The target was a YozE family protein from Ruminococcus sp.

Target sequence: MMTTTHKSPGGFYAWMMENYLNAQNRFADLARDMYEDYCFPHEDDYDAIYDYLVYDCGAATACIAVFRECWKMYQEAYAYA

Starting antibody Fv, with VH and VL each numbered sequentially: VH: EVQLVQSGAEVKKPGASVKVSCKASGYTFTKYALYWVRQAPGQGLEWIGEIDPKNGETNFNEKFKSRATLTVDTSTSTAYLELSSLRSEDTAVYYCARAGKDGYWGQGTLVTVSS VL: DIQMTQSPSSLSASVGDRVTITCKASQNIGSSLAWFQQKPGKAPKGLIRSSSKLLSGVPSRFSGSGSGTDFTLTISSLQPEDFATYYCQQRWIDTLTFGQGTKVEIK

Co-folded model of the target and the binder:
């Protein structure tokens, strides 16, 4: 069964909470920042999250890079499962 | 009322260093990344690098990585670009800019490098 | 490491003309592209973010489009105050790069 036509019911946000909120690495830092940010987008939409980080938050490129790595891992988790 | 005010024009000889300041006001300094861009006379915009004032982390255009230093002083809300081993091709207007949607830029600092 | 190529490098146009400027990325950058306007002696001013979203205070005659590698800035009816140099900028990876600029001159 291909899973590429369906995403996790909670999308990227839920996936980050499930996998990284309690971890001890740079991905966990992003997950905790997301959790503490009431306004963080919950849409499963790369461009919406990118726009929020870059333009609403003025995030440094290192934070954007971490987001991209997490998004890639998220996509791979659903592309092959 | 966000303002980025840069230090004045500089004239330098090849081999010297220059340090340009960018004082921020009207917002929480540590909330937004700051980046630096230069523009040689008659040329386009060239990104130098950025700094996250929250933790001091930097990221550079590889072209400048060995000669550029970015720092912040959060007590004065001021960012600094230091460029060493200056050459005539470093003659440019240097801008600081705040990341984010509103596109706030400093007024620019002319650095002239002449022998 | 991402090259941004604008075309044309300059153009002459009359007030009221439709002006189109293109920007091509050397790799897929999604919608991670901004457009800036710069007048002589001034710092650049933001126009468009995320390929197509107008910044506050930017006249509606400006529009942006594209995703992936090919992007376009359009001025639907050129005004005297629009004569300036325009730059695209990417922020897809951990570096920023600008296109080389497009100078728009009034004929």
């Amino acid at each position: 069964m291909m899973t590429t036509t369906h995403k996790s019911p909670g999308g990227f946000y839920a996936w980050m909470m499930e996998n990284y909120l309690n971890a001890q690495n740079r991905f966990a830092d992003l997950a905790r920042d997301m959790y503490e940010d009431y306004c963080f987008p919950h849409e499963d939409d790369y461009d919406a999250i990118y726009d929020y980080l870059v333009y609403d938050c003025g995030a440094a490129t290192a934070c954007i890079a971490v987001f991209r790595e997490c998004w890639k891992m998220y996509q791979e988790a659903y592309a092959y499962a | 009322e966000v303002q980025l005010v840069q230090s004045g024009a500089e004239v330098k000889k090849p081999g010297a260093s220059v340090k340009v300041s960018c004082k921020a006001s009207g917002y929480t300094f540590t909330k937004y990344a700051l980046y630096w861009v230069r523009q040689a006379p008659g040329q386009g915009l060239e990104w130098i690098g950025e700094i996250d004032p929250k933790n001091g982390e930097t990221n550079f255009n590889e072209k400048f990585k060995s000669r550029a230093t970015l720092t912040v002083d959060t007590s004065t809300s001021t960012a600094y670009l230091e460029l060493s081993s200056l050459r005539s091709e470093d003659t440019a207007v240097y801008y600081c800019a705040r990341a984010g949607k509103d596109g706030y830029w400093g007024q620019g600092t002319l650095v002239t490098v002449s022998s | 490491d991402i090259q941004m190529t604008q075309s044309p490098s300059s153009l002459s146009a009359s007030v009221g003309d439709r002006v189109t400027i293109t920007c091509k990325a050397s790799q897929n950058i999604g919608s991670s592209l901004a457009w800036f306007q710069q007048k002589p002696g001034k710092a650049p001013k933001g126009l468009i973010r995320s390929s197509s979203k107008l910044l506050s205070g930017v006249p509606s005659r400006f529009s942006g489009s594209g995703s992936g590698t090919d992007f376009t800035l359009t001025i639907s009816s050129l005004q005297p105050e629009d004569f300036a140099t325009y730059y695209c900028q990417q922020r897809w990876i951990d570096t920023l790069t600008f296109g080389q600029g497009t100078k728009v001159e009034i004929k």

All structures and binding outcomes described here were computed rather than measured.

The first candidate combined VH Gly100→Met, VL Ser32→Gly and VL Arg49→Asn. The original glycine grazed target Val54, Tyr55 and Gly58, the serine rested on Tyr50, and the arginine paired with Asp51 while lying against Tyr55. This binder was predicted to engage the target far less tightly than the starting Fv, which remained the working design. No reliable pose emerged, so crowding by methionine could not be distinguished from the loss of VL contacts.

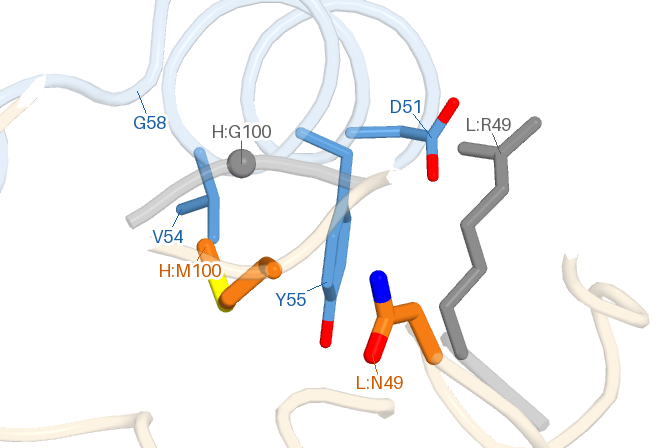
VL Arg49→Asn and VH Gly100→Met are overlaid on the earlier pose, with old side chains gray, new ones orange, and target Asp51, Val54, Tyr55 and Gly58 blue. These views use one predicted model apiece and draw its polar contacts as dashes; some don't hold up in repeat predictions, and the text doesn't count them.

The VH Glu57→Lys and VL Arg91→Tyr candidate was built next. The glutamate had no steady partner, whereas the arginine touched target Thr61 and hydrogen-bonded with Tyr50 and the Ala59 backbone. The candidate was modelled as much the weaker binder and was dropped. It could not be placed with confidence, although a rigid ring may have been a poor replacement for the flexible, well-connected arginine.

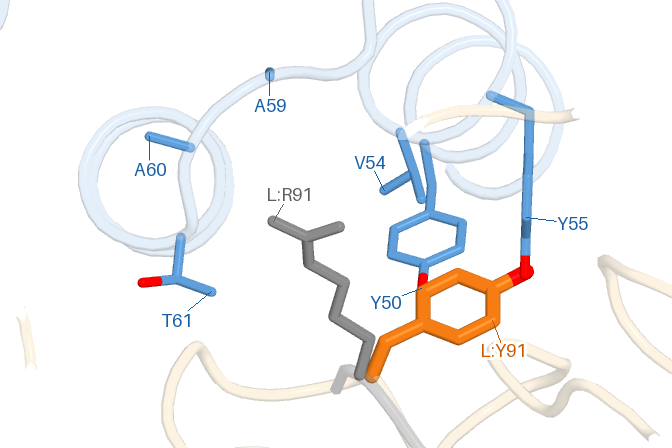
VL Arg91→Tyr is overlaid on the earlier pose beside target Tyr50, Ala59 and Thr61.

VH Tyr32→Gly removed a ring lying on target Cys57 and Gly58, while VL Arg49→Pro removed a partner of target Asp51 and Tyr55. The pair was computed to be roughly affinity-neutral and was not kept. Glycine made only faint contact, proline still met Tyr55, and hydrogen bonds from VH Asn59 to target Thr61 and from VL Ser50 to target Asp51 disappeared. Apparently neither original side chain was indispensable.

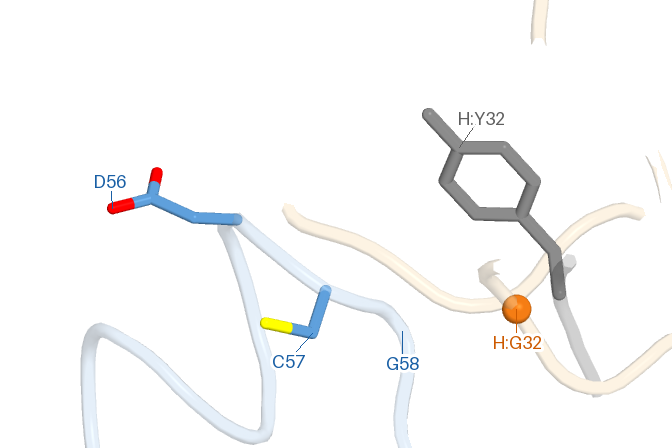
VH Tyr32→Gly is shown with target Asp56, Cys57 and Gly58.

VL Gly30→Arg and VL Ser32→Ile altered CDR-L1, where the glycine had no stable contact and the serine touched target Tyr50. Their predicted effect was to strengthen binding greatly, and this became the working design. Arginine formed a salt bridge with target Asp47, and isoleucine spread across Tyr50, Asp51, Val54 and Tyr55. The VL Leu33 backbone also bonded to target Tyr55, and VL Arg49 paired with target Asp56. A positive charge and a branched hydrocarbon probably suited this acidic, aromatic helix, though their contributions were not separated.

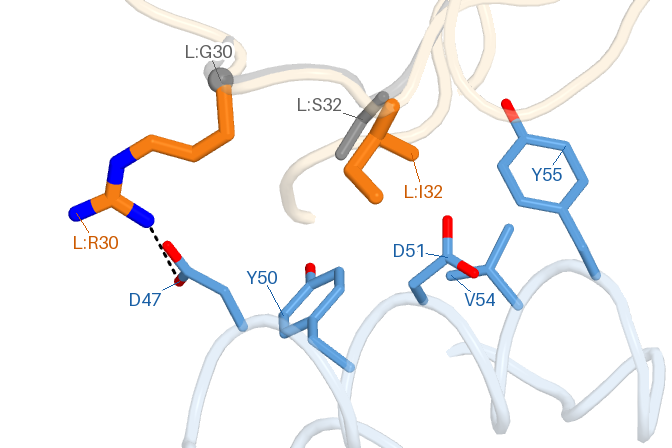
VL Gly30→Arg and Ser32→Ile are shown with target Asp47, Tyr50, Val54 and Tyr55, the old binder overlaid on the new pose.

The next candidate carried VL Leu33→Val and VL Trp92→Phe. The leucine backbone bonded to target Tyr55, and the tryptophan leaned on Tyr50. With these substitutions, predicted binding went down, and neither was retained. Phenylalanine preserved the Tyr50 contact and added a backbone hydrogen bond, but valine scarcely reached Tyr55. Losing the bond there may have outweighed the gains.

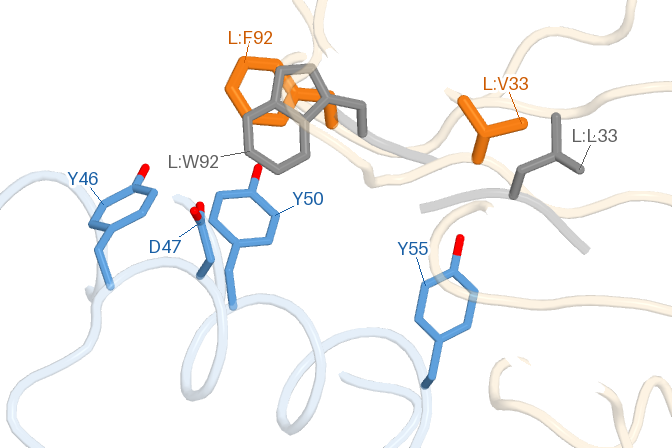
VL Trp92→Phe and Leu33→Val appear with target Tyr46, Tyr50 and Tyr55.

VL Arg30→Met and VL Asp94→Asn neutralized side chains paired with target Asp47 and Arg68, respectively; the aspartate also touched Thr61. Set against the working design, the candidate bound more weakly in the model and was discarded. Methionine lay against Asp47 and Tyr50, while asparagine merely brushed Thr61. The added packing seemingly could not replace complementary charges.

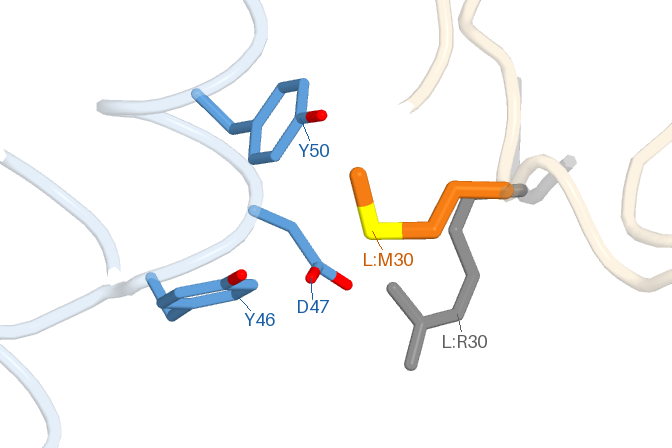
VL Arg30→Met is shown beside target Tyr46, Asp47 and Tyr50.

VH Tyr32→Gln and VH Ala33→Lys changed CDR-H1. The tyrosine touched target Cys57, and the alanine sat against Ala60 with a backbone-to-backbone hydrogen bond to Gly58. This binder was expected to engage far less tightly than the working design and was set aside. No dependable pose was found. Since the tyrosine had earlier seemed expendable, the likelier cause was a long lysine where the target loop approached closely.

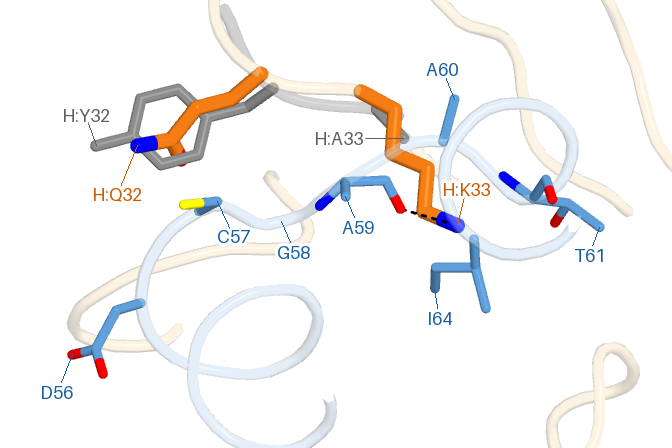
VH Ala33→Lys and Tyr32→Gln appear with target Cys57, Gly58, Ala59 and Ala60.

Another candidate was built with VH Glu50→Asp, VL Ser31→Lys and VL Ile93→Asp. The glutamate hydrogen-bonded to the side chain and backbone of target Thr61, the serine had no steady partner, and the isoleucine grazed Tyr50. It was the stronger predicted binder and became the working design. VH Asp50 kept those bonds and also nestled against Thr61, while VL Lys31 and Asp93 made little or no contact. The backbones of VL Arg91 and Trp92 gained bonds to target Tyr50 and Arg68, respectively. The shorter acid may have allowed closer seating, but no substitution was tested alone.

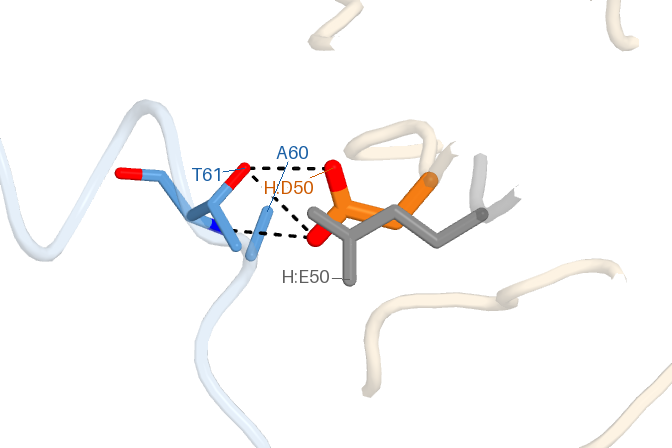
VH Glu50→Asp is shown with target Ala60 and Thr61.

VL Arg49→Trp was then paired with VL Trp92→Gly. The framework arginine touched target Tyr55 and paired with Asp56; the CDR-L3 tryptophan covered Tyr46 and Tyr50, its backbone bonding to Tyr50 and Arg68. The change was computed to enhance affinity and was carried into the working design. VL Trp49 lay against target Tyr55, as VL Ser50 now did, and the backbones of VL Gly92 and Asp93 both bonded to target Tyr50. Aromatic packing at one site and a more pliable loop at the other plausibly outweighed the lost contacts.

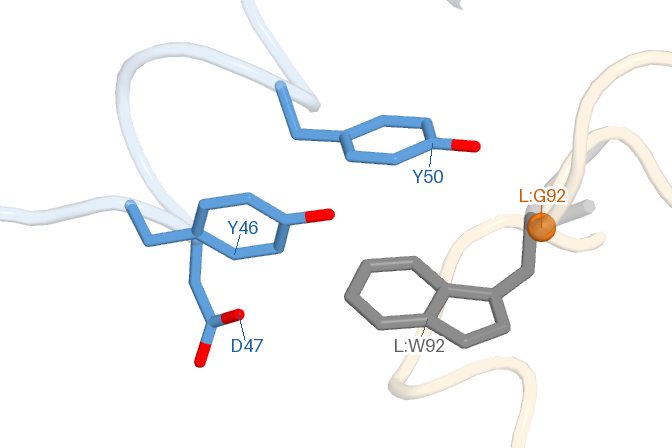
VL Trp92→Gly appears beside target Tyr46, Asp47 and Tyr50.

VH Tyr32→Phe, VL Trp49→Arg and VL Arg91→His followed. The tyrosine touched target Cys57, the tryptophan Tyr55, and the arginine Val54, besides bonding with Tyr50 and Ala59. Together they left predicted binding about as it was and were not adopted. Phenylalanine met target Gly58, the restored arginine paired with Asp51, and histidine reached Tyr50, Thr61, Ile64 and Arg68. Salt bridges from VH Lys54 to target Asp33 and from VL Arg30 to target Asp47 were lost, perhaps cancelling the gains.

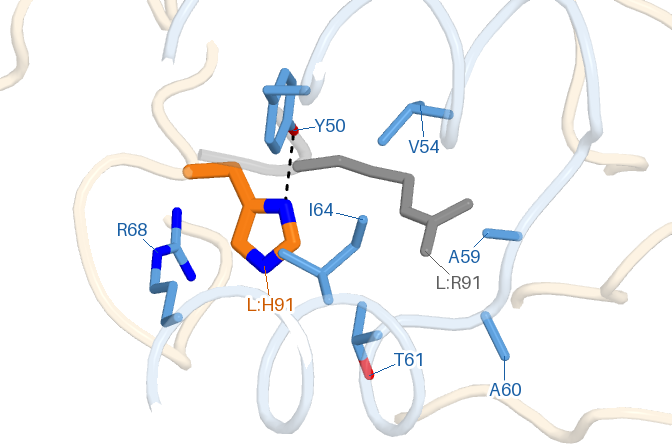
VL Arg91→His is shown with target Tyr50, Thr61, Ile64 and Arg68.

VH Lys31→Val, at a residue grazing target Cys57, was combined with VL Trp49→Arg, which removed the ring beside target Tyr55. Computed binding went down, and the working design stood. Valine remained peripheral, while VL Arg49 kept contact with Tyr55 and joined VL Lys53 in pairing with target Asp51. The contacts did not readily explain the decline; losing aromatic surface was one possibility.

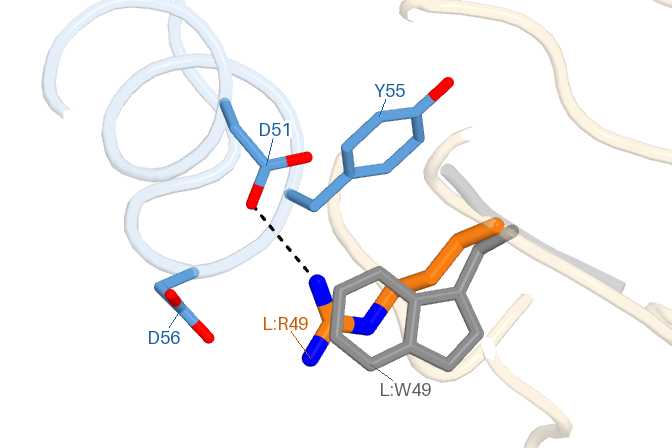
VL Trp49→Arg appears with target Asp51, Tyr55 and Asp56.

VH Ala99→Leu and VL Trp49→Arg replaced residues resting on target Gly58 and Tyr55, respectively. Compared with the working design, this candidate was predicted to bind more weakly and was dropped. Arginine paired with target Asp56, but leucine hardly met Gly58. VH Ala33 lost its bond to target Gly58, and VH Lys101 lost its packing on target Tyr55 and its salt bridge to Asp56. The bulkier leucine may have pushed the target loop away.

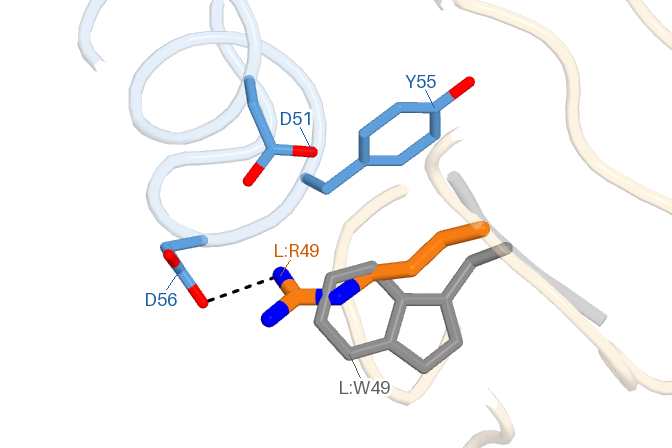
VL Trp49→Arg is drawn beside target Asp51, Tyr55 and Asp56.

A further candidate carried VL Trp49→Arg, Leu55→Met and Arg91→His. The leucine had no steady contact, the tryptophan touched target Tyr55, and the arginine met Tyr50, Val54 and Ala59. It was predicted to engage about as tightly as the working design, which was retained. Methionine reached target Tyr55, the new arginine paired with Asp51, and histidine settled against Tyr50, Thr61 and Ile64. The salt bridges to target Asp33 and Asp47 again vanished, suggesting another even exchange.

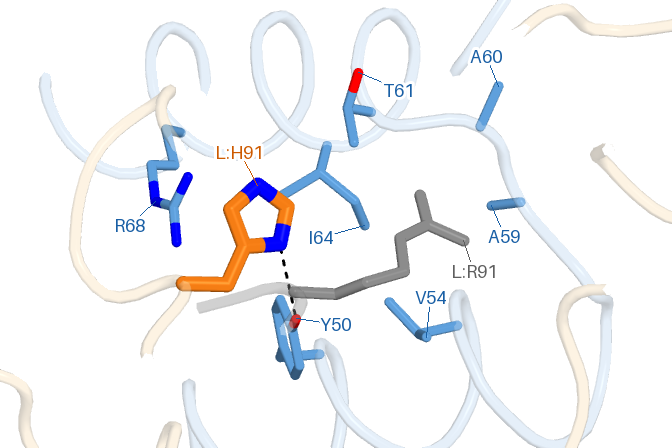
VL Arg91→His appears among target Tyr50, Val54, Thr61 and Ile64.

The VH Gly100→Lys and VL Ser50→Asp candidate altered a glycine skimming target Val54, Tyr55 and Gly58, and a serine that bonded to Asp51 and touched Tyr55. It was modelled as the weaker binder and was not kept. Lysine found no salt bridge, while the new aspartate lay close to target Asp51. Replacing a hydrogen bond with repulsion between like charges probably contributed.

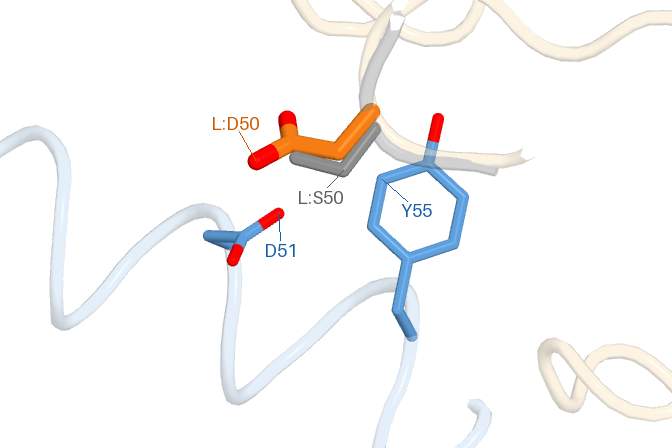
VL Ser50→Asp is shown with target Asp51 and Tyr55.

VL Trp49→Arg and VL Arg91→His were also tried as a pair, replacing the ring on target Tyr55 and the residue contacting Tyr50, Val54 and Ala59. The change was computed to be about affinity-neutral and was not adopted. Histidine's broad contacts and the Asp51 salt bridge returned, again with loss of the bridges to target Asp33 and Asp47. By comparison, the earlier additions of VH Phe32 and VL Met55 appeared to have mattered little.

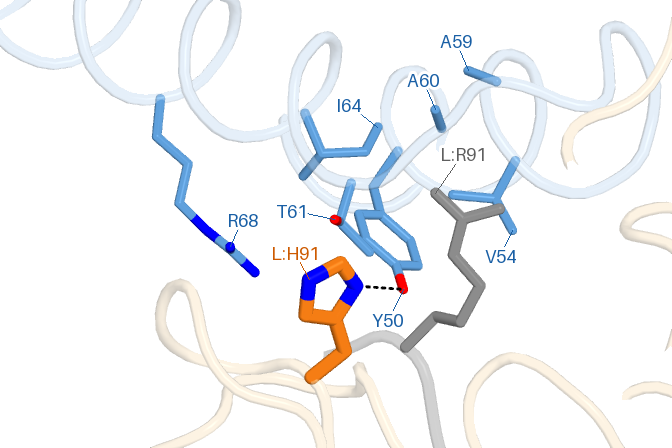
VL Arg91→His is drawn with target Tyr50, Ala59, Thr61 and Arg68.

The best design overall, predicted to bind far more strongly than the start, carried VH Glu50→Asp with VL Gly30→Arg, Ser31→Lys, Ser32→Ile, Arg49→Trp, Trp92→Gly and Ile93→Asp.

Final sequences: VH: EVQLVQSGAEVKKPGASVKVSCKASGYTFTKYALYWVRQAPGQGLEWIGDIDPKNGETNFNEKFKSRATLTVDTSTSTAYLELSSLRSEDTAVYYCARAGKDGYWGQGTLVTVSS VL: DIQMTQSPSSLSASVGDRVTITCKASQNIRKILAWFQQKPGKAPKGLIWSSSKLLSGVPSRFSGSGSGTDFTLTISSLQPEDFATYYCQQRGDDTLTFGQGTKVEIK

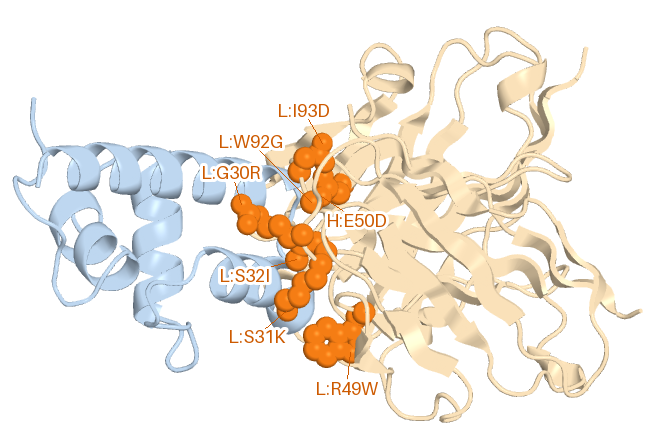
The whole final complex shows the target in pale blue and the binder in pale orange, with side chains that differ from the start as orange spheres.

The predictions favored a binder that covered the target helix bearing Tyr50, Val54 and Tyr55 with hydrophobic side chains, here VL Ile32 and Trp49, while backbone groups in CDR-L1, CDR-L3 and CDR-H3 bonded to the tyrosines. Complementary charges surrounded this patch: VL Arg30, VH Lys54 and VH Lys101 faced target Asp47, Asp33 and Asp56, and VL Asp94 faced target Arg68. Along target Gly58 to Thr61, the preferred arrangement was small residues at VH 33 and 99 and a short hydrogen-bonding acid at VH 50, while VL 91 accommodated arginine or histidine. Although substitutions were always tested in groups, the predictions argued against bulk at VH 33, 99 or 100, tyrosine at VL 91, an acid at VL 50, and removal of the charges at VL 30 and 94.